Designing a minibinder against PhoP

The target is alkaline phosphatase synthesis transcriptional regulatory protein PhoP, from unclassified Candidatus Hydrogenedentes, possibly just one domain of it: MPAKTILVIDDDPDIHFFCKSLLEAEGYRVRSAISGATGLAAAEAEMPDLIILDIMMEKINTGYKVAEALGGKVPILMFSSMLNPSDAQFDPAQVPFTDVISKPIAGETLLAKVRALIG

The starting binder has 73 residues: QPPPYFDASNIELYSLAFRERRFRFSERKYRRLQRELRENPGSPEYTERDYRLFFAQEEQYHLWRRAYERALQ

The two are predicted to dock like this:
Amino acid sequence: MPAKTILVIDDDPDIHFFCKSLLEAEGYRVRSAISGATGLAAAEAEMPDLIILDIMMEKINTGYKVAEALGGKVPILMFSSMLNPSDAQFDPAQVPFTDVISKPIAGETLLAKVRALIG
Amino acid sequence: QPPPYFDASNIELYSLAFRERRFRFSERKYRRLQRELRENPGSPEYTERDYRLFFAQEEQYHLWRRAYERALQ
């Protein structure tokens, strides 16, 4: 069975190191993009099985723009700097992403979310 | 006990060098986004949620700044 591919789109190099260390140990193939623009191009060139997507990159809302462009084509897990993203009431029909978590505390939580989405 | 919306349980285990790297990164990102807002006042591109995200970045900056300062003690 080919390994599932995860594209991480984040301007923080420590997030890439963390995600690769955690997810490659579990057998996933992890690709990196450091900006919204390069992440969108990477997804269009080879659509991954999951995208882990930062919100604030080039601009405050870059992650939302990427998610809007790719929503419905691939599961998207948003990383948020909001300290309580679950307190924000959001309507699944009004957001272009599958789920959201706080970063960078979520090693076990991140893996559980990834497995729930793509196995 | 860590704040309910950010698990800082590992923050005191990080080395001085790691905390400094986090502080520098978070500061640069905060300053860059702050500059964008100052140079684009009232832009219709941004919603209330976007401004709340910016304030979350400010909190991240202060979190790492204080963690770095504690490691210097």
């Amino acid at each position: 069975m080919p390994a599932k591919t995860i594209l991480v789109i984040d301007d923080d190099p420590d997030i890439h190191f963390f995600c690769k260390s955690l997810l490659e140990a579990e057998g996933y193939r992890v690709r990196s993009a450091i900006s919204g623009a390069t992440g969108l191009a990477a997804a269009e060139a080879e659509m991954p099985d999951l995208i882990i997507l930062d919100i604030m990159m080039e601009k405050i809302n870059t992650g939302y723009k990427v998610a809007e462009a790719l929503g419905g084509k691939v599961p998207i897990l948003m990383f948020s700097s909001m300290l309580n993203p679950s307190d924000a009431q959001f309507d699944p029909a009004q957001v272009p992403f599958t789920d959201v978590i706080s970063k960078p505390i979520a090693g076990e939580t991140l893996l559980a979310k990834v497995r729930a989405l793509i196995g | 006990q860590p704040p309910p919306y950010f698990d800082a349980s590992n923050i005191e285990l990080y080395s001085l060098a790691f905390r400094e790297r986090r502080f520098r990164f978070s500061e640069r990102k905060y300053r860059r986004l702050q500059r964008e807002l100052r140079e684009n006042p009232g832009s219709p591109e941004y919603t209330e949620r976007d401004y709340r995200l910016f304030f979350a970045q400010e909190e991240q900056y202060h979190l790492w700044r204080r963690a770095y300062e504690r490691a210097l003690q």

The site combines an acidic patch, the target's D11, D12, D14 and D54, with a loop from I55 to N61 that presents the hydrophobic M56 and I60. The binder's first helix faces the acids and the loop, while its second runs from the loop toward the target's Y64 and M82. All structures and effects on binding here are a model's predictions, plausible but unmeasured. Each round changes the parent, the best binder so far.

Round 1 makes Y5V, R22I and D50E, which together are predicted to destabilize the complex. In the first helix, R22 forms salt bridges with the target's D12 and D14, which isoleucine cannot do. That loss probably outweighs the hydrogen bond E50 gains to the target's N61, while V5 only grazes the target.

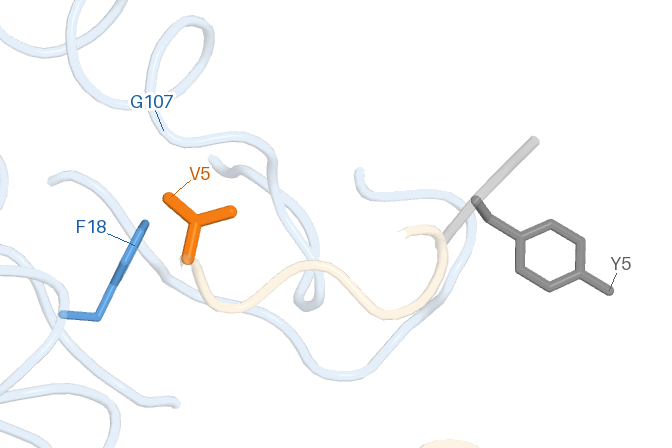
Y5V near the target's F18 and G107, with the old binder overlaid on the new pose (old side chain gray, new orange, target residues blue). Only one of the repeated predictions is pictured each time, with dashes for its possible hydrogen bonds; the text goes by what most predictions agree on, which may be fewer bonds.

In round 2, R21L with Q60N is also expected to destabilize the complex. Leucine gives up the salt bridge from R21 to the target's D14 and finds nothing in exchange. The binder's Q60 has only glancing contacts to lose, so the missing charge is the likelier cause.

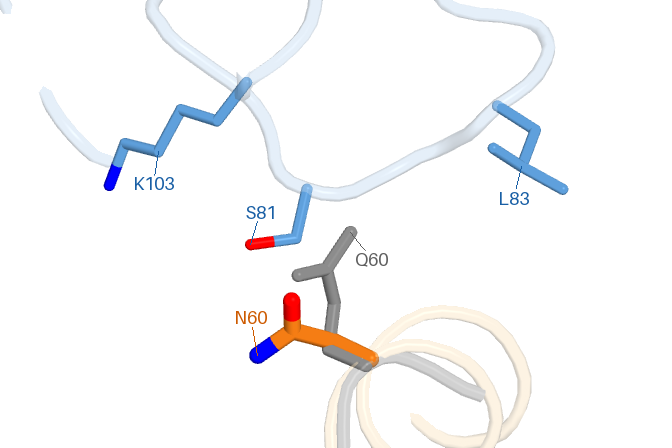
Q60N with the target's S81, L83 and K103.

Round 3 brings D7A, E45K and Q57Y, and predicted stability is essentially unchanged. Tyrosine lies against the target's M56 as glutamine does, and A7 loses only a faint contact. The second-helix E45 gives up its salt bridge to the target's K59, which suggests that this pair is dispensable. The parent stays.

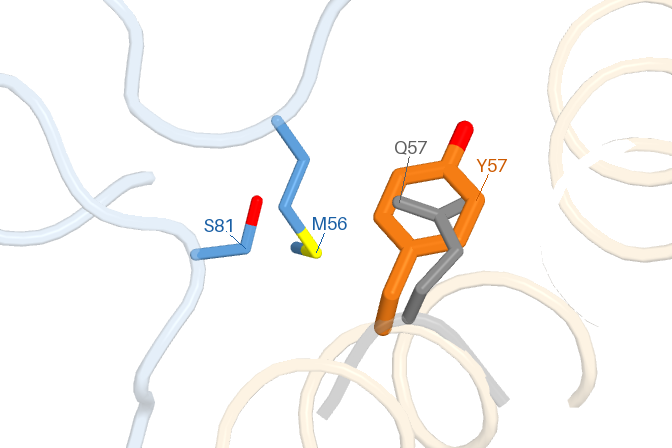
Q57Y with the target's M56 and S81.

Round 4 combines R22Y, K29H and D50Q and is predicted to destabilize the complex severely, leaving no reliable binding mode. The parent's K29 pairs with the target's D11 and D54 and hydrogen-bonds to the M56 backbone. Histidine is shorter and mostly neutral, so with R22 also gone, the acidic patch presumably lacks partners.

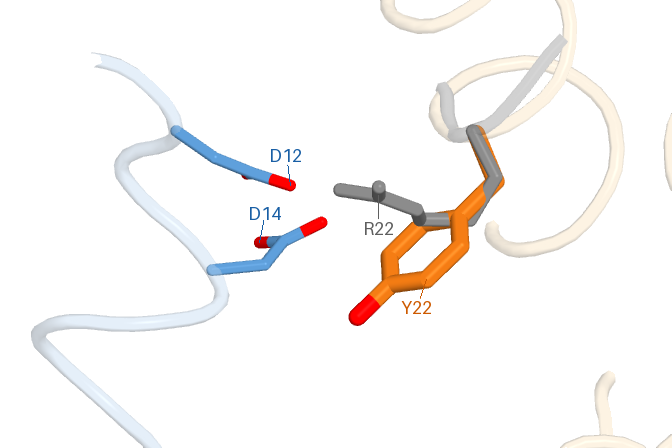
R22Y overlaid on the parent's pose, by the target's D12 and D14.

For round 5, E36D, Y46L and E59Y, the prediction is again strong destabilization, with no dependable placement. In the parent, E36 and Y46 rest on the target's K59 and N61, and E59 skims its L83. Shortening the first two may loosen the fit, but such modest contacts do not explain so large an effect.

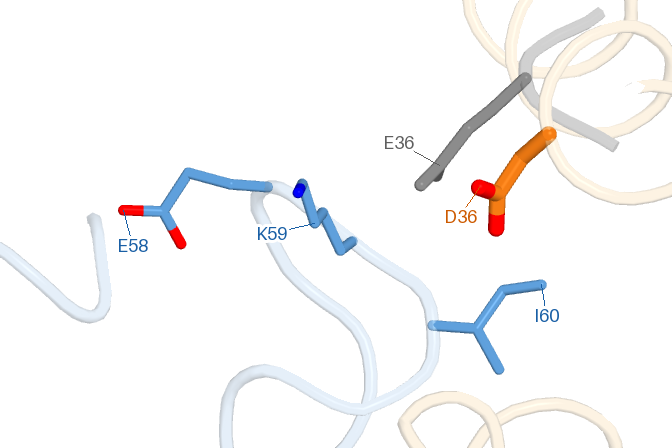
E36D overlaid on the parent's pose, by the target's E58, K59 and I60.

Round 6 introduces K29P, D50F and F54H, which are predicted to destabilize the complex greatly. The model cannot settle on a docking. Proline removes the lysine's salt bridges and probably distorts the first helix, whereas the binder's D50 and F54 have only marginal target contacts at stake.

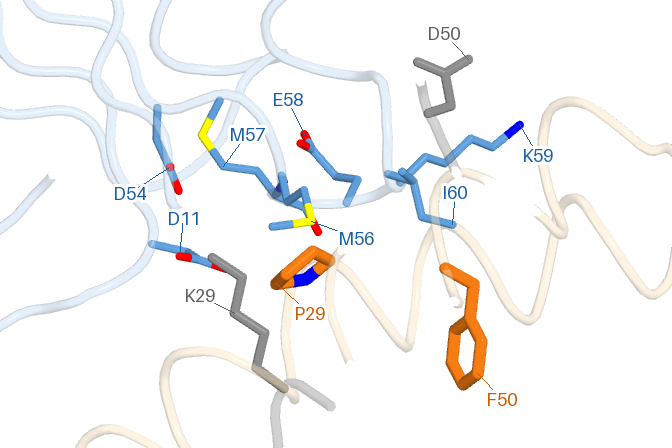
K29P and D50F overlaid on the parent's pose, by the target's D11, D54 and M56 through I60.

With L33I and A56Y, round 7 is predicted to leave stability about where it is. Isoleucine keeps the leucine's hydrophobic contact with the target's M56 and I60, though not K59. The binder's Y56 still meets the target's S81 but leaves M82. Both substitutions appear tolerable, and neither is kept.

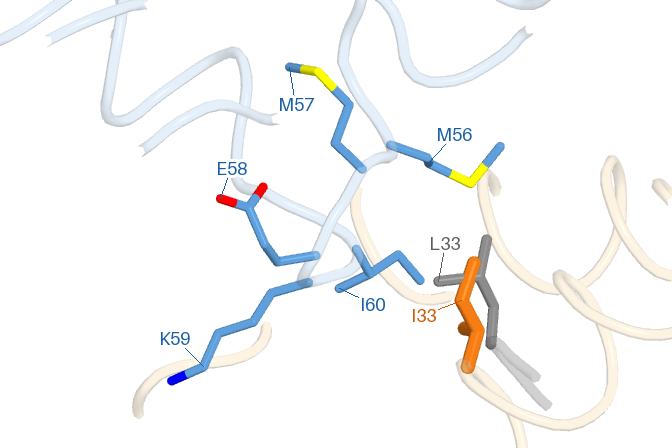
L33I against the target's M56 through I60.

Round 8, F6E, K29Q and R49F, is computed to be heavily destabilizing, with no trustworthy arrangement of the chains. Glutamine can hydrogen-bond but cannot offer the target's D11 and D54 a positive charge. The parent's F6 and R49, which lie on the target's P104 and Y64, change too, so the blame cannot be assigned.

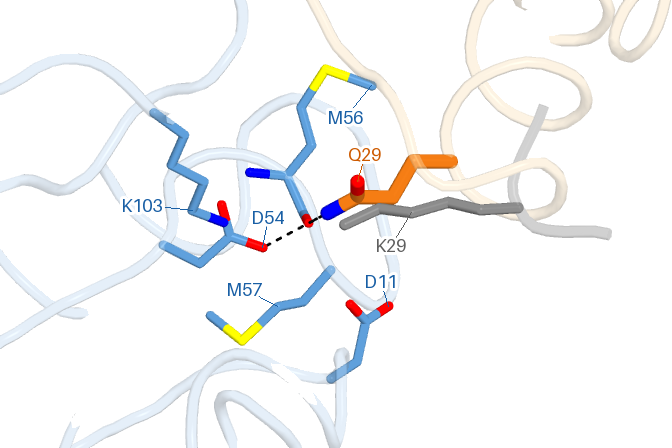
K29Q with the target's D11, D54, M56, M57 and K103.

Round 9 makes D7E, D50N and L53R, and the model predicts a destabilized complex. The second-helix L53 sits among the target's I55, M56 and Y64. Arginine reaches I60 and M82 but leaves I55, and its charge probably suits this hydrophobic surface poorly. Contacts from E7 to the target's A106 and from N50 to its I60 do not compensate.

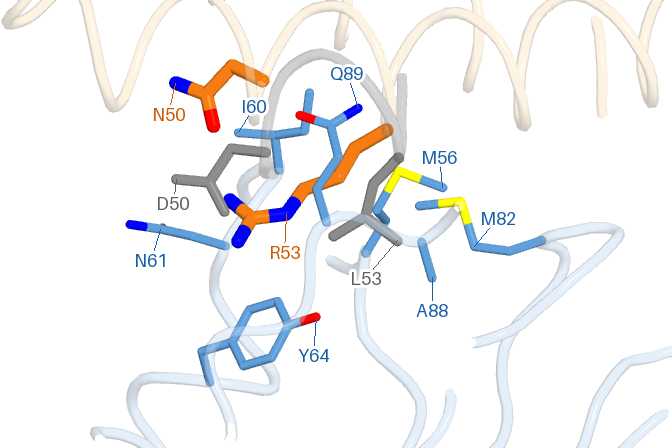
L53R and D50N with the target's M56, I60, N61, Y64 and M82.

In round 10, R22M, R32K and F54L are predicted to destabilize the complex sharply, and the binding mode becomes uncertain. The parent's R32 pairs with the target's D11 while hydrogen-bonding to the backbone of M57 and E58. Lysine keeps the charge but may not span those partners, and methionine at 22 removes a charge outright.

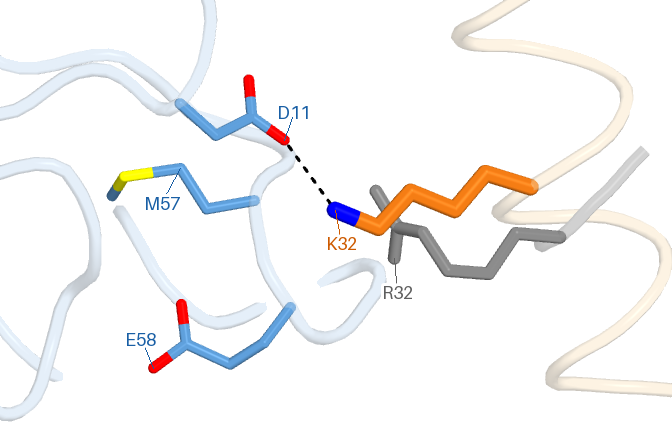
R32K with the target's D11, M57 and E58.

Round 11 pairs R22D with R32D, for a large predicted destabilization and no credible docking. Both arginines form salt bridges in the parent, so aspartates here would be expected to repel the target's D11, D12 and D14.

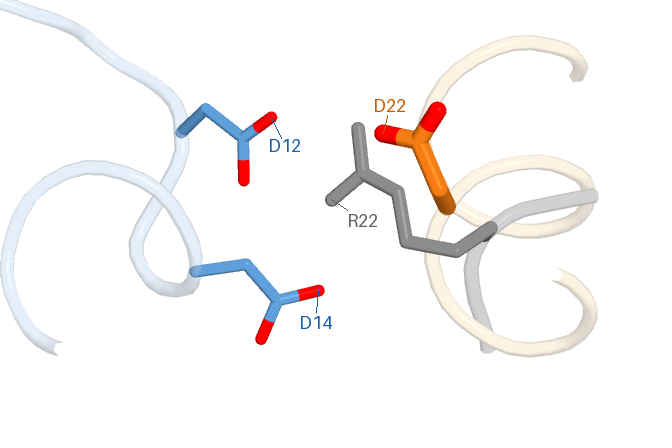
R22D overlaid on the parent's pose, by the target's D12 and D14.

Round 12 tries R22E, R49H and Q60S, which are predicted to destabilize the complex substantially. The binder shifts, with E22 leaving the target's acids and F25 losing the target's D11 and P13. H49 and S60 gain hydrogen bonds to the target backbone at Q89 and S81, apparently too little to offset the charge reversal.

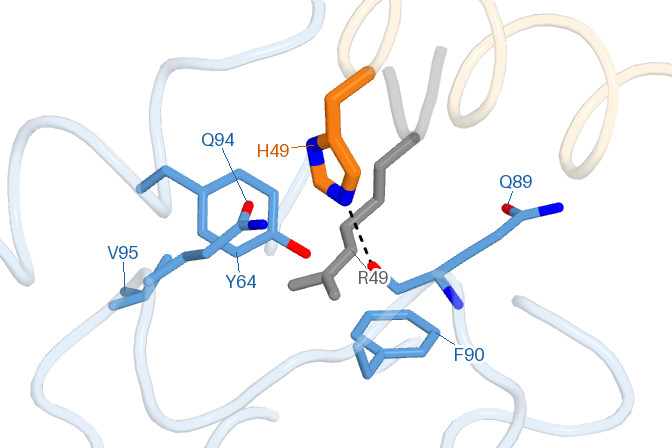
R49H with the target's Y64, Q89 and F90.

Predicted stability falls with round 13, R21A and E36L. Leucine still lies on the target's K59, but alanine cannot pair with its D14. As in round 2, the decline accompanies the loss of that salt bridge, here despite a new one between the binder's R52 and the target's D87.

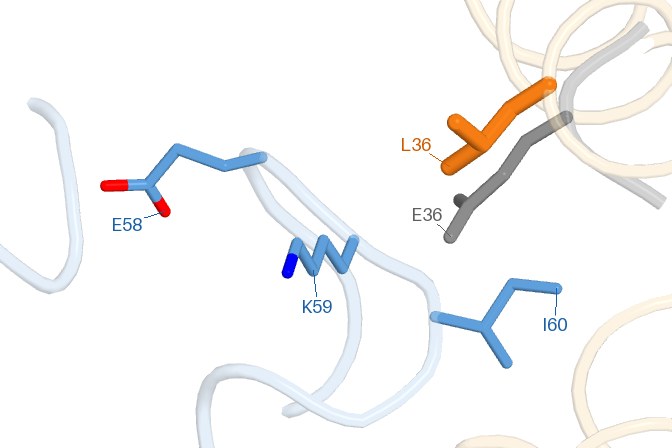
E36L with the target's E58, K59 and I60.

Round 14 makes P2I, F6Y and L33Y, and the set is predicted to stabilize the complex. Y33 keeps the leucine's contacts with the target's M56, K59 and I60 and adds a hydrogen bond to the M57 backbone, a good match for a loop offering both greasy side chains and exposed backbone. The binder's N-terminal loop also rearranges, placing I2 on the target's L22, Y5 on I15 and P104, and Y6 on D14. Either region could supply the gain, and all three changes pass into the new parent.

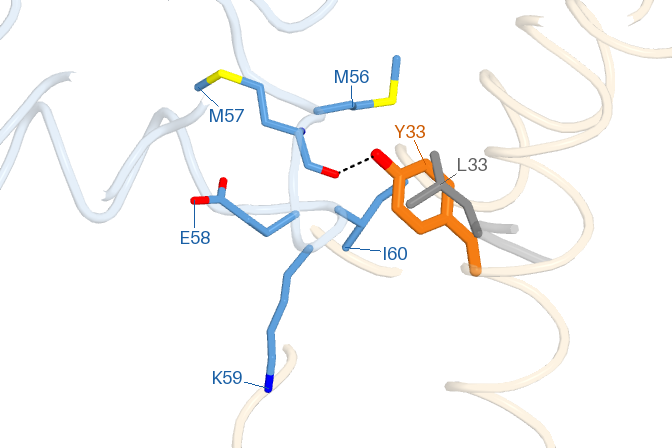
L33Y against the target's M56 through I60.

In round 15, R21Y and F54E are expected to destabilize the complex drastically, with no convincing placement. Tyrosine forfeits the salt bridge to the target's D14. The parent's F54 now rests on the target's I60, where glutamate would put a charge against a hydrophobic side chain.

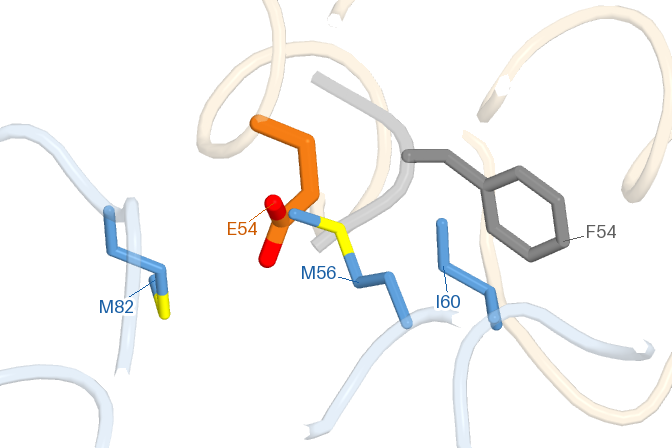
F54E overlaid on the parent's pose, by the target's M56, I60 and M82.

Round 16 combines E45V, D50N and E69L, again with severe predicted destabilization and an unresolved binding mode. At stake are E45's salt bridge to the target's K59 and the hydrogen bond D50 now makes to its N61, while E69 has no lasting target contact. Since round 3 tolerates losing that bridge, the contacts give no clear explanation.

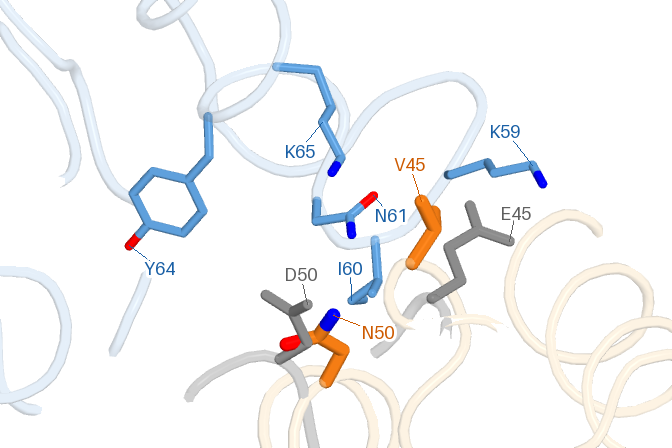
D50N and E45V overlaid on the parent's pose, by the target's K59, I60, N61, Y64 and K65.

Round 17 joins D50N to F55R and is predicted to stabilize the complex, so both are kept. N50 loses the hydrogen bond to the target's N61 and merely brushes I60, and neither residue at binder position 55 holds a target contact. The contacts do not account for the gain, though a more positive binder may suit this acidic target. Evidently D50N alone need not cause the declines of rounds 9 and 16.

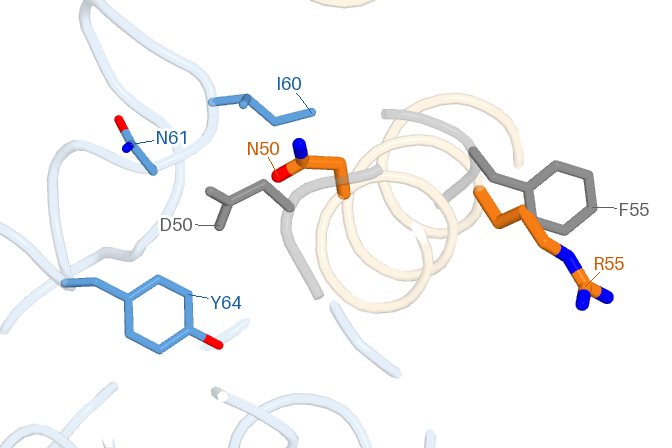
D50N and F55R with the target's I60, N61 and Y64.

The best design carries P2I, F6Y, L33Y, D50N and F55R, and is predicted to form a more stable complex than the start, with a confidently modelled interface: QIPPYYDASNIELYSLAFRERRFRFSERKYRRYQRELRENPGSPEYTERNYRLFRAQEEQYHLWRRAYERALQ

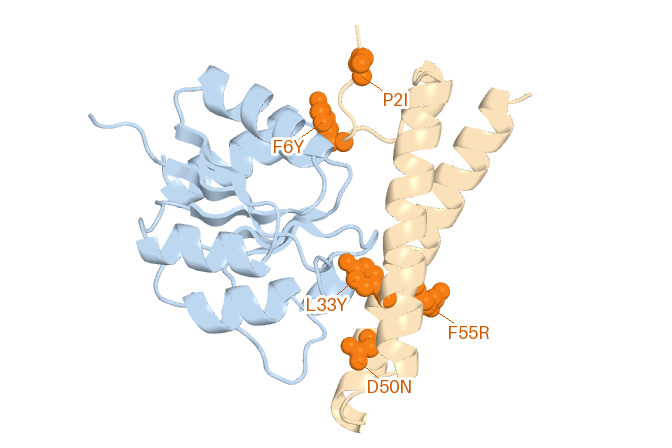
The whole final complex, with the target pale blue, the binder pale orange and the changed side chains as orange spheres.

The predictions favor long, positive side chains facing the target's acids: binder R21 at D14, R22 at D12 and D14, K29 at D11 and D54, and R32 at D11, with F25 lying across D11 and D12. Every variant replacing one of these four basic residues fares worse, although none changes it alone.

Against the target's M56 and I60, they favor hydrophobic packing from binder L37 and L53, and a tyrosine at 33 that also hydrogen-bonds to the loop backbone. In the final model, binder R49 and R52 add salt bridges to the target's D91 and D87, and Y5 lies on its D14 and I15. Binder positions 56 and 57 appear permissive. The changes to avoid are neutral or acidic replacements opposite the acidic patch, proline within the first helix, and probably charge at binder positions 53 and 54.